Biochemist: We have a nanobody modelled against nitrous oxide reductase from Chitinophagaceae, possibly just one domain of it. How does the starting design sit?

Target: MRYIALLIAAIYLMGCKSEFEPITYGKDPCEHCKMTIVDKRFACELLTEKGKPYKFDDLGCLLQWLKQNSNAGKNARLFIANYAAPDDKFLDAYQAKYIHSETLHTPMNGNYAAFESNAAAQDVAAQLQSNILTWNDLK

Starting nanobody: EVQLVESGGGQVETGGSLRLSCQASGSTSSILLMAWFRQRPGKEREFVATILSRSGITTYGSSVKGRFTISRDNAKSTVYLQMNSLKPEDTAVYYCYAQGPRPDSWGQGTQVTVSS

Backbone model:
């Protein structure tokens, strides 16, 4: 009985490892707009508290989806592509810095870009004559 | 419109170094950042390094961090990729990329081959 209990515990722990699901560009659909996610600069992923992934092609889509799915957003982990390093490690959306500009031409016209640091955001914001925003500013 | 021309590719032994160059021309004042991407055999194009136009802040892909250095010469509108400690896995076509409001621009690519 102890070996069965230890085996069950080990299987249980191993089954909880895979949370962030990499986006397959050109194949995975946006959960909100249903279009294929192709632009690596603006992709997002939401993991529910229980670890279920939802993928988006645009921060605007993620924000609209959250308004329509507030329970799934409770204690969710949010990830967003780094504009300055697309197809690299995703940023924690709660800590990222944002700019909003119509000149970005994002896939669904949300027109946000995310940055790892205030300094990186300031570089682009100055060139686009835009303000730096935080996650709390996006609501 | 921005045109990008890469140079400096070639063949090198494992552990060796190469320096790639990318010269930008045209509407270069609209460039927000320049970057290098690569396409390894049988793989999708992947991020290598970025340099922001104004501050010069750099970001690197995890597979090249510590070995590759992106830099720029704004007077020549040129970006460089210094590639050190090269591995066979670094064999790829390397593409220069300029990201601006619109449109984005890609170079033609330059082949890098790292022999064992």
């Amino acid at each position: 009985m102890r070996y069965i209990a230890l085996l069950i515990a080990a299987i249980y722990l191993m089954g909880c490892k895979s949370e962030f699901e990499p986006i397959t560009y050109g194949k995975d659909p946006c959960e909100h707009c249903k279009m294929t996610i192709v632009d690596k600069r603006f992709a997002c992923e939401l993991l529910t508290e229980k670890g279920k992934p939802y993928k988006f092609d645009d921060l605007g889509c993620l924000l609209q989806w959250l308004k329509q799915n507030s329970n799934a957003g409770k204690n969710a982990r949010l990830f967003i592509a780094n504009y300055a390093a697309p197809d690299d490690k995703f940023l924690d959306a709660y800590q990222a810095k944002y700019i909003h500009s119509e000149t970005l031409h994002t896939p669904m016209n949300g027109n946000y870009a995310a940055f790892e640091s205030n300094a990186a955001a300031q570089d682009v914001a100055a060139q686009l004559q835009s303000n730096i925003l935080t996650w709390n500013d996006l609501k | 419109e921005v045109q990008l021309v890469e140079s400096g590719g070639g063949q090198v032994e494992t552990g060796g170094s190469l320096r790639l160059s990318c010269q930008a021309s045209g509407s270069t004042s609209s460039i927000l950042l320049m970057a290098w991407f690569r396409q390894r055999p049988g793989k999708e194009r992947e991020f290598v390094a970025t340099i922001l136009s104004r501050s010069g802040i750099t970001t690197y892909g995890s597979s090249v961090k510590g070995r590759f250095t992106i830099s720029r010469d704004n007077a020549k509108s040129t970006v460089y990729l210094q590639m050190n400690s090269l591995k066979p896995e670094d064999t790829a076509v390397y593409y220069c990329y300029a990201q601006g409001p619109r449109p984005d621009s890609w170079g033609q690519g330059t082949q890098v081959t790292v022999s064992s």

Structural biologist: Nothing here is measured: the structures are predicted, and each effect is judged from how a model rates the interface. Numbering runs sequentially along each chain, not by an antibody scheme.

The nanobody's CDR2 lies along the target's helical stretch from A119 to Q127 and hydrogen-bonds to D123, with L32 of CDR1 resting nearby. Binder residues L33, F47, T50, T59 and Q99 meet the target loop running from Y83 to D88, while CDR3 also reaches the target's R41, T103 and H105.

Biochemist: What happens with S to D at position 53 and R to K at position 102?

Structural biologist: The pair is computed to be neutral and is not kept. Either side chain at 53 only grazes the target's D123 and Q127, which may be why the added charge is tolerated. K102 loosens arginine's contact with target H105.

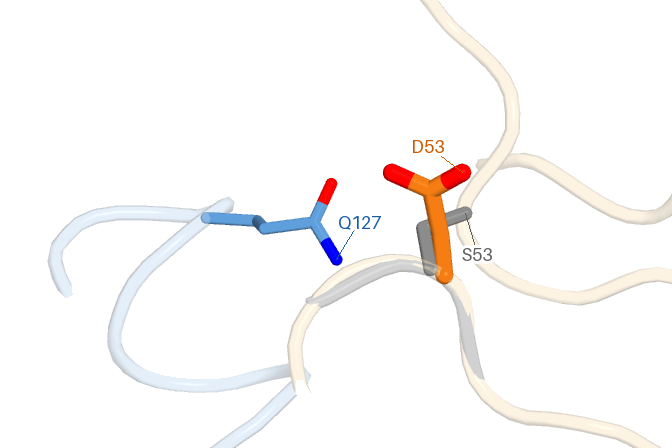
S to D at position 53 beside target Q127, with the old side chain gray, the new one orange and the target blue. Throughout, dashed lines are the polar contacts of just the one model drawn; the text goes by what most predictions agree on, which may be fewer bonds.

Biochemist: And L to Y at position 33, in CDR1?

Structural biologist: That change is computed to be favorable and gives the best design so far. Leucine simply lay against target Y83. Tyrosine hydrogen-bonds to that residue's backbone and also covers A84, so it probably helps by supplying both a broad ring and a polar group. Nearby, binder F37 gains contact with target P86, and binder Q99 trades its bond to the Y83 backbone for one to R41.

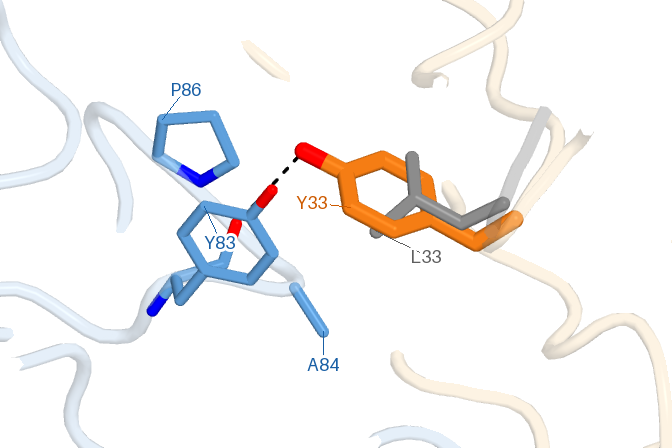
L to Y at position 33, with target Y83, A84 and P86.

Biochemist: What about Y to F at position 33 with Q to V at position 99?

Structural biologist: Together they are computed to be unfavorable, so Y33 and Q99 stay. Phenylalanine still covers target Y83 and A84 but, lacking the hydroxyl, loses the backbone hydrogen bond. Valine gives up the bond to target R41 and hardly reaches R41 or Y83. Either loss could contribute.

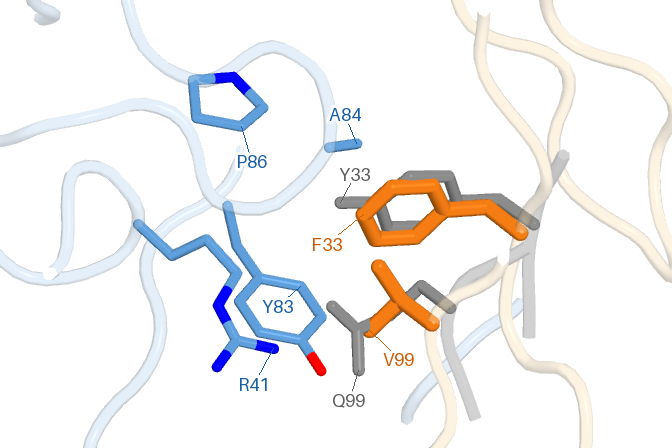
Y to F at position 33 and Q to V at position 99, with target R41, Y83, A84 and P86.

Biochemist: How does I to V at position 57, in CDR2, fare?

Structural biologist: It is computed to be unfavorable and is dropped. Isoleucine rests on target A119, whereas valine, a carbon shorter, only brushes it here. That suggests a lost hydrophobic contact in this particular design.

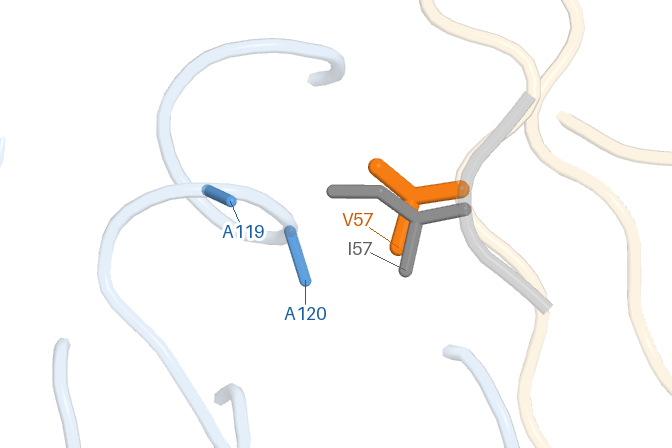
I to V at position 57, with target A119 and A120.

Biochemist: And L to H at position 52?

Structural biologist: This one is computed to be strongly unfavorable. Leucine nestles against A120 and D123 on the target helix, and with histidine the model finds no reliable placement for the nanobody. A flat, polar ring plausibly fits that spot poorly. L52 stays.

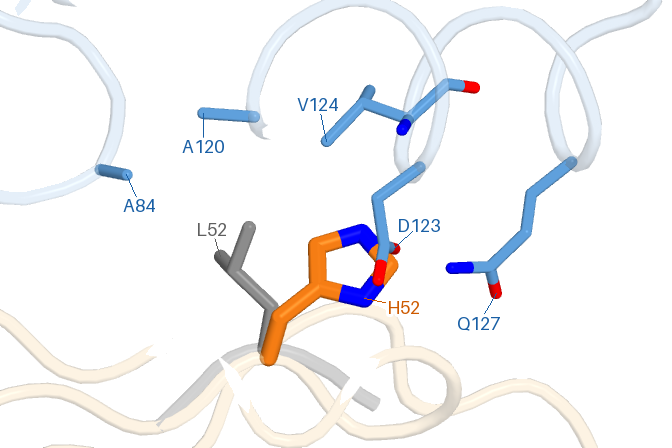
L to H at position 52, laid onto the earlier design's pose, with target A84, A120, D123, V124 and Q127.

Biochemist: What does I to L at position 31 do?

Structural biologist: The effect is computed to be neutral, and I31 remains. Both isomers sit at the rim, scarcely meeting target Q127, so their shape probably matters little.

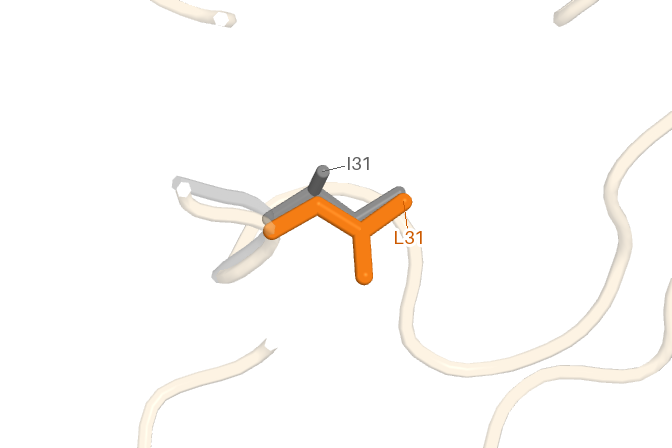
I to L at position 31, with no target residue close enough to be drawn.

Biochemist: Take T to N at position 50, L to R at position 52 and Y to E at position 97.

Structural biologist: The combination is computed to be strongly unfavorable and is set aside. No convincing pose emerges. Binder T50 had hydrogen-bonded to the backbone of target A84, L52 had lain on the helix, and Y97 had just grazed target R41. Putting a long, charged arginine in leucine's place is a suspect, but the changes cannot be separated.

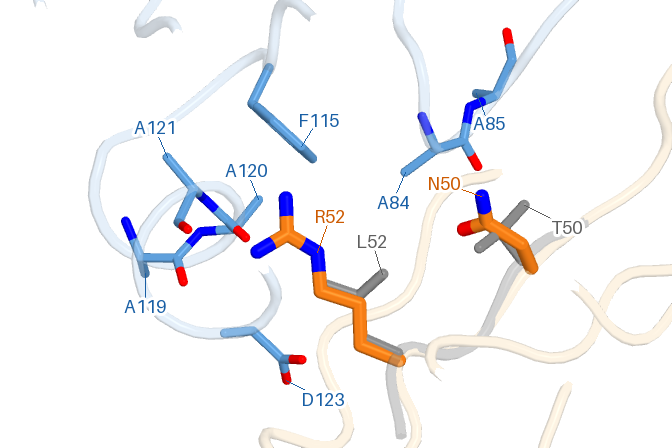
L to R at position 52 and T to N at position 50, laid onto the earlier design's pose, near target A84, A85, A120 and D123.

Biochemist: What of Y to L at position 33, R to K at position 54 and Q to R at position 99?

Structural biologist: These are computed to be unfavorable, and none is kept. L33 touches target A84 but loses tyrosine's hold on Y83. K54 preserves the backbone bond to target D123. R99 bonds to the target's Y83 backbone but brings positive charge close to R41, which may be repulsive.

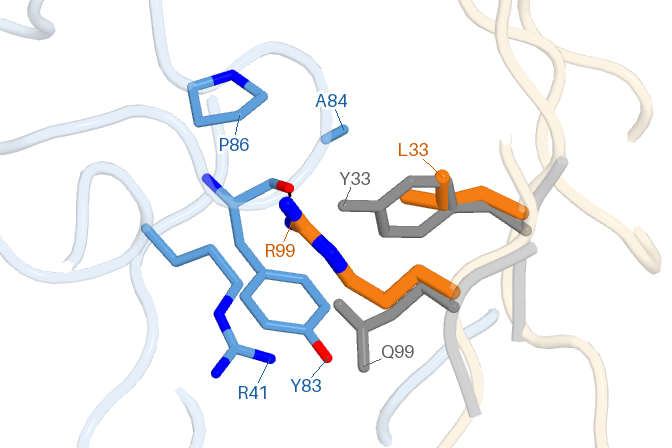
Q to R at position 99 and Y to L at position 33, with target R41, Y83, A84 and P86.

Biochemist: And Y to F at position 33, R to S at position 54 and Q to V at position 99?

Structural biologist: That variant is computed to be unfavorable and is discarded. F33 and V99 touch target Y83 but lose the hydrogen bonds their predecessors made. S54 still bonds to target D123, since that bond uses the binder's main chain, but it loses arginine's contact with A126 and Q127.

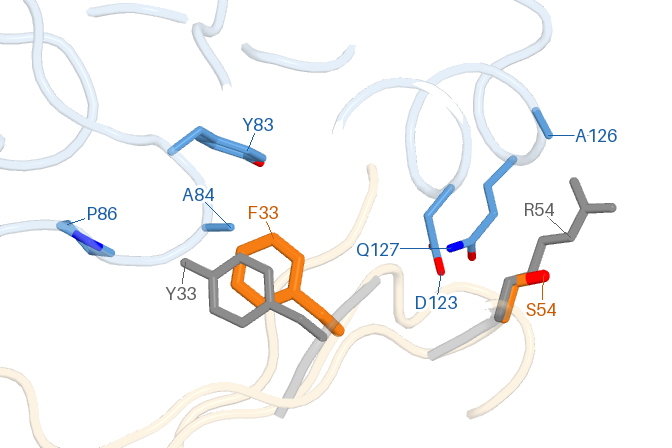
Y to F at position 33 and R to S at position 54, with target Y83, A84, D123, A126 and Q127.

Biochemist: How about Q to V at position 99 with P to T at position 103, both in CDR3?

Structural biologist: The pair is computed to be favorable, making this the best design so far. The contacts do not readily explain it. V99 loses the bond to target R41, and binder position 103 has no stable partner before or after, although binder R54 now leans on target D123. Since V99 is acceptable here, F33 looks the likelier problem in the earlier V99 variants, though the change at 103 clouds that comparison.

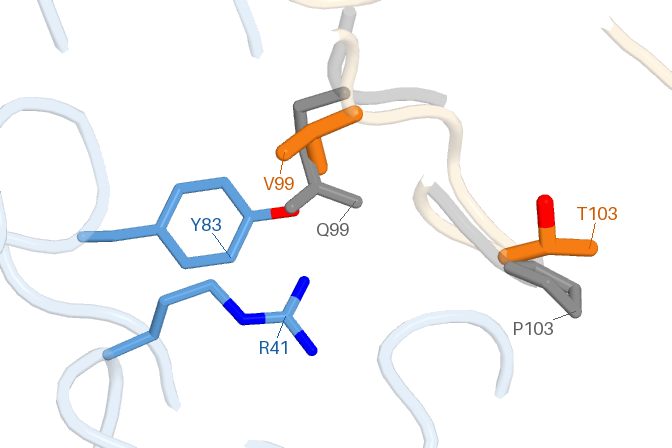
Q to V at position 99 and P to T at position 103, with target R41 and Y83.

Biochemist: What comes of S to Y at position 53 and S to H at position 55?

Structural biologist: They are computed to be strongly unfavorable, so both serines stay. Y53 remains peripheral. H55 keeps the main-chain bond to target D123 but loses serine's side-chain bond and close fit. A small hydroxyl seems well suited to that aspartate, though the bulk at 53 may also matter.

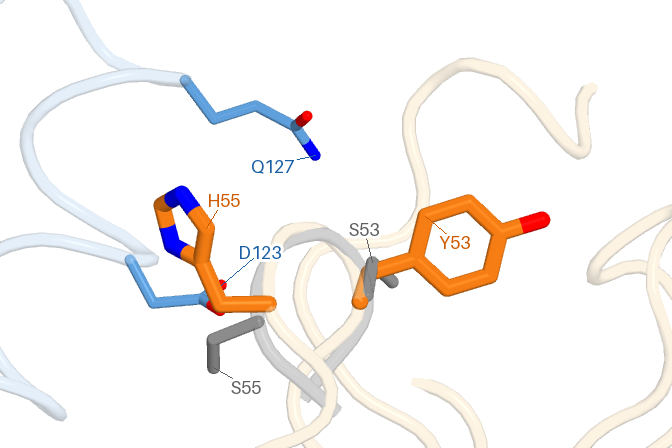
S to H at position 55 and S to Y at position 53, with target D123 and Q127.

Biochemist: Consider L to A at position 32, R to K at position 54 and R to K at position 102.

Structural biologist: This set is computed to be strongly unfavorable and is not adopted. The nanobody has no dependable pose. L32 had bridged the target's Y83, V124, Q127 and L128, while the arginines met the helix and H105. Each lysine appeared earlier without loss of the pose, so I suspect alanine leaves that largely hydrophobic patch unfilled.

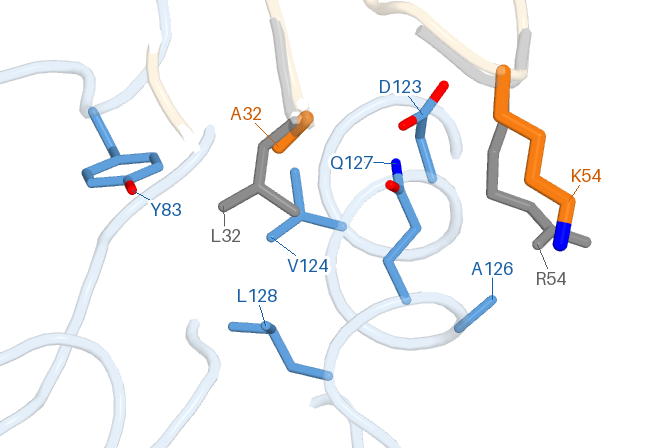
L to A at position 32 and R to K at position 54, laid onto the earlier design's pose, with target Y83, D123, V124, Q127 and L128.

Biochemist: And T to W at position 50, S to R at position 53 and T to M at position 59?

Structural biologist: Those changes are computed to be strongly unfavorable and are left behind. Again the model cannot place the nanobody with confidence. The threonines had sat against target A84 and A85, with S53 at the edge. Every replacement is larger, so crowding is plausible, especially from tryptophan.

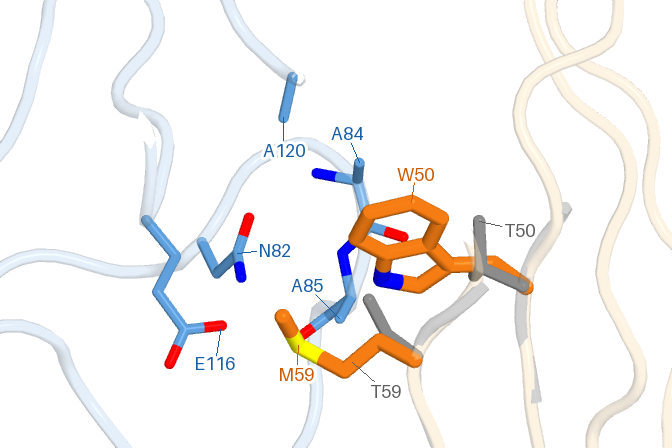
T to W at position 50 and T to M at position 59, laid onto the earlier design's pose, near target N82, A84 and A85.

Biochemist: What about G to Q at position 56, I to V at position 57 and Y to W at position 97?

Structural biologist: The variant is computed to be favorable and becomes the best design so far. Where tyrosine hardly reached target R41, tryptophan lies against both R41 and P86, and a broad aromatic ring generally suits arginine and proline. Binder P101 also gains a main-chain bond with target H105. Q56, like glycine, only skims target D123, while V57 holds onto A119 this time, despite being unfavorable alone. W97 is an appealing explanation, but the credit belongs to the set.

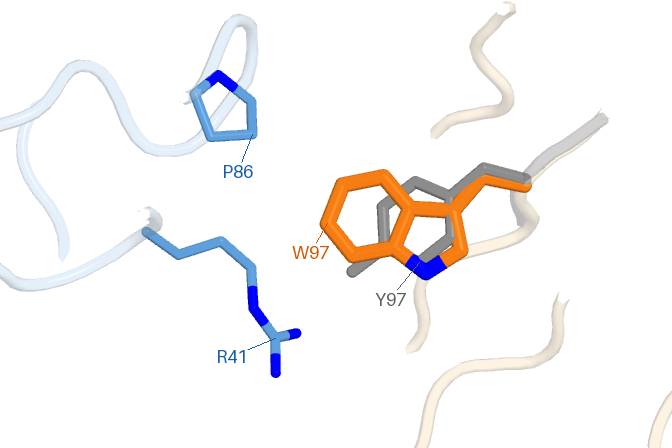
Y to W at position 97, with target R41 and P86.

Biochemist: How do L to Y at position 52 and D to Y at position 104 fare?

Structural biologist: They are computed to be strongly unfavorable, and neither is kept. No trustworthy pose remains. The changes remove both leucine's fit against the target helix and the salt bridge from binder D104 to target R41. Every replacement of L52 has coincided with losing the pose, suggesting a tight fit there.

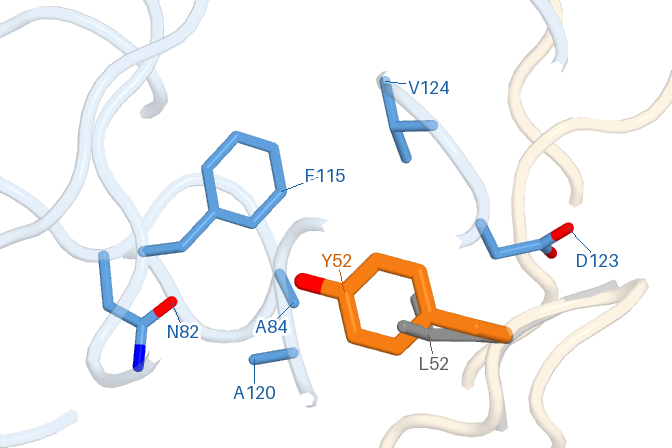
L to Y at position 52, near target A84, F115, A120, D123 and V124.

Biochemist: And Y to F at position 33, T to Y at position 50 and R to L at position 102?

Structural biologist: The result is computed to be strongly unfavorable, so the best design so far stands. The placement becomes uncertain. Y33 and T50 had bonded to the target backbone at Y83 and A84, and R102 had rested on target T103 and H105. Earlier F33 variants kept a pose, which points toward the bulky Y50 or toward L102.

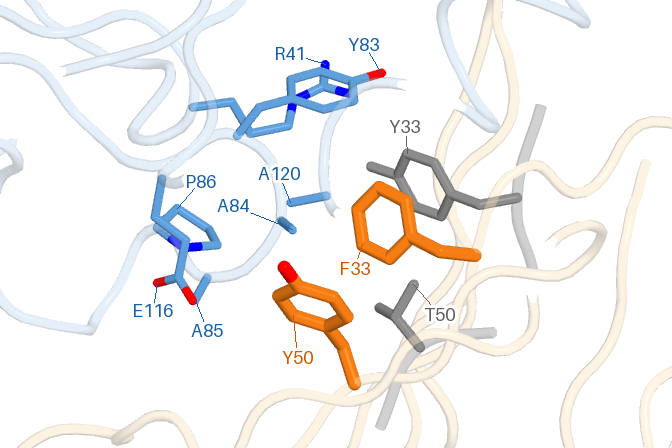
Y to F at position 33 and T to Y at position 50, near target Y83, A84, A85 and P86.

Biochemist: What happens with L to Q at position 32 and R to M at position 102?

Structural biologist: This pair is computed to be strongly unfavorable and is dropped. Q32 makes hydrogen bonds to target Y83 and Q127 but loses leucine's packing against Y83 and L128. M102 leaves target T103 and hardly meets H105, and binder P101 loses its bond to H105. The new polar contacts apparently cannot make up for the lost fit.

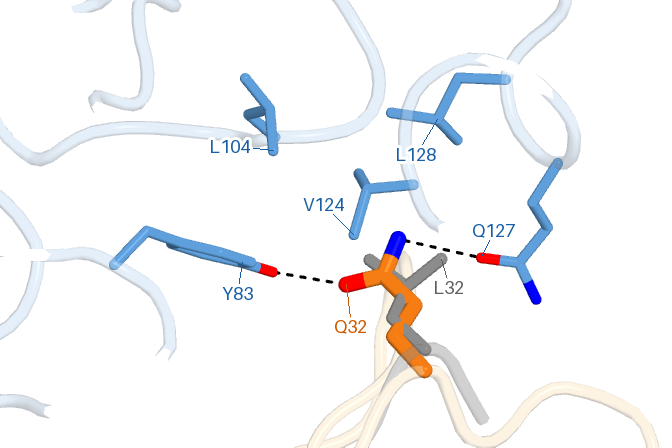
L to Q at position 32, with target Y83, L104, V124, Q127 and L128.

Biochemist: Which design is best overall?

Structural biologist: The one carrying Y33, Q56, V57, W97, V99 and T103. It is computed to be far more favorable than the start, with a confidently predicted interface, though real binding is unknown.

Final nanobody: EVQLVESGGGQVETGGSLRLSCQASGSTSSILYMAWFRQRPGKEREFVATILSRSQVTTYGSSVKGRFTISRDNAKSTVYLQMNSLKPEDTAVYYCWAVGPRTDSWGQGTQVTVSS

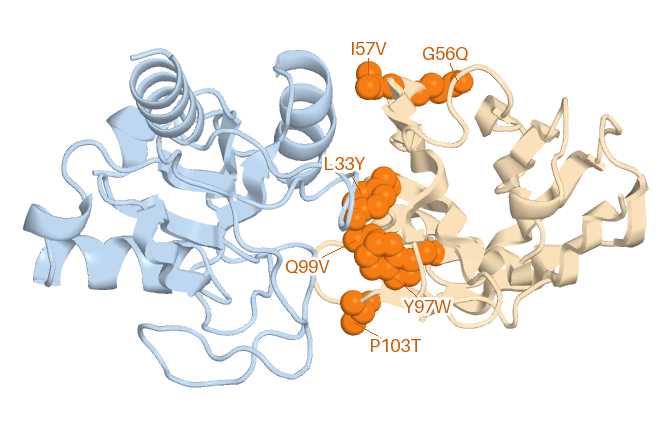
The whole final complex, with the target pale blue, the binder pale orange and side chains that differ from the start as orange spheres.

Biochemist: So what does this target want from a binder?

Structural biologist: Along the target helix, the predictions favor leucines at binder positions 32 and 52, and a small hydroxyl at 55 to meet D123. Against the target's Y83 loop, they favor tyrosine at 33, the only gain shown by a lone change, and a compact threonine at 50, each bonding to the backbone. Around target R41 they favor a broad aromatic at 97 and an aspartate at 104, with the binder's P101 and R102 beside target H105.

They argue against shrinking L32 or making it polar, putting rings or charge at 52, enlarging 50 or 55, removing the hydroxyl at 33, and placing positive charge near target R41. Most of those lessons come from combined changes, so they remain inferences. Rim positions 31 and 53 look more forgiving, at least of modest substitutions.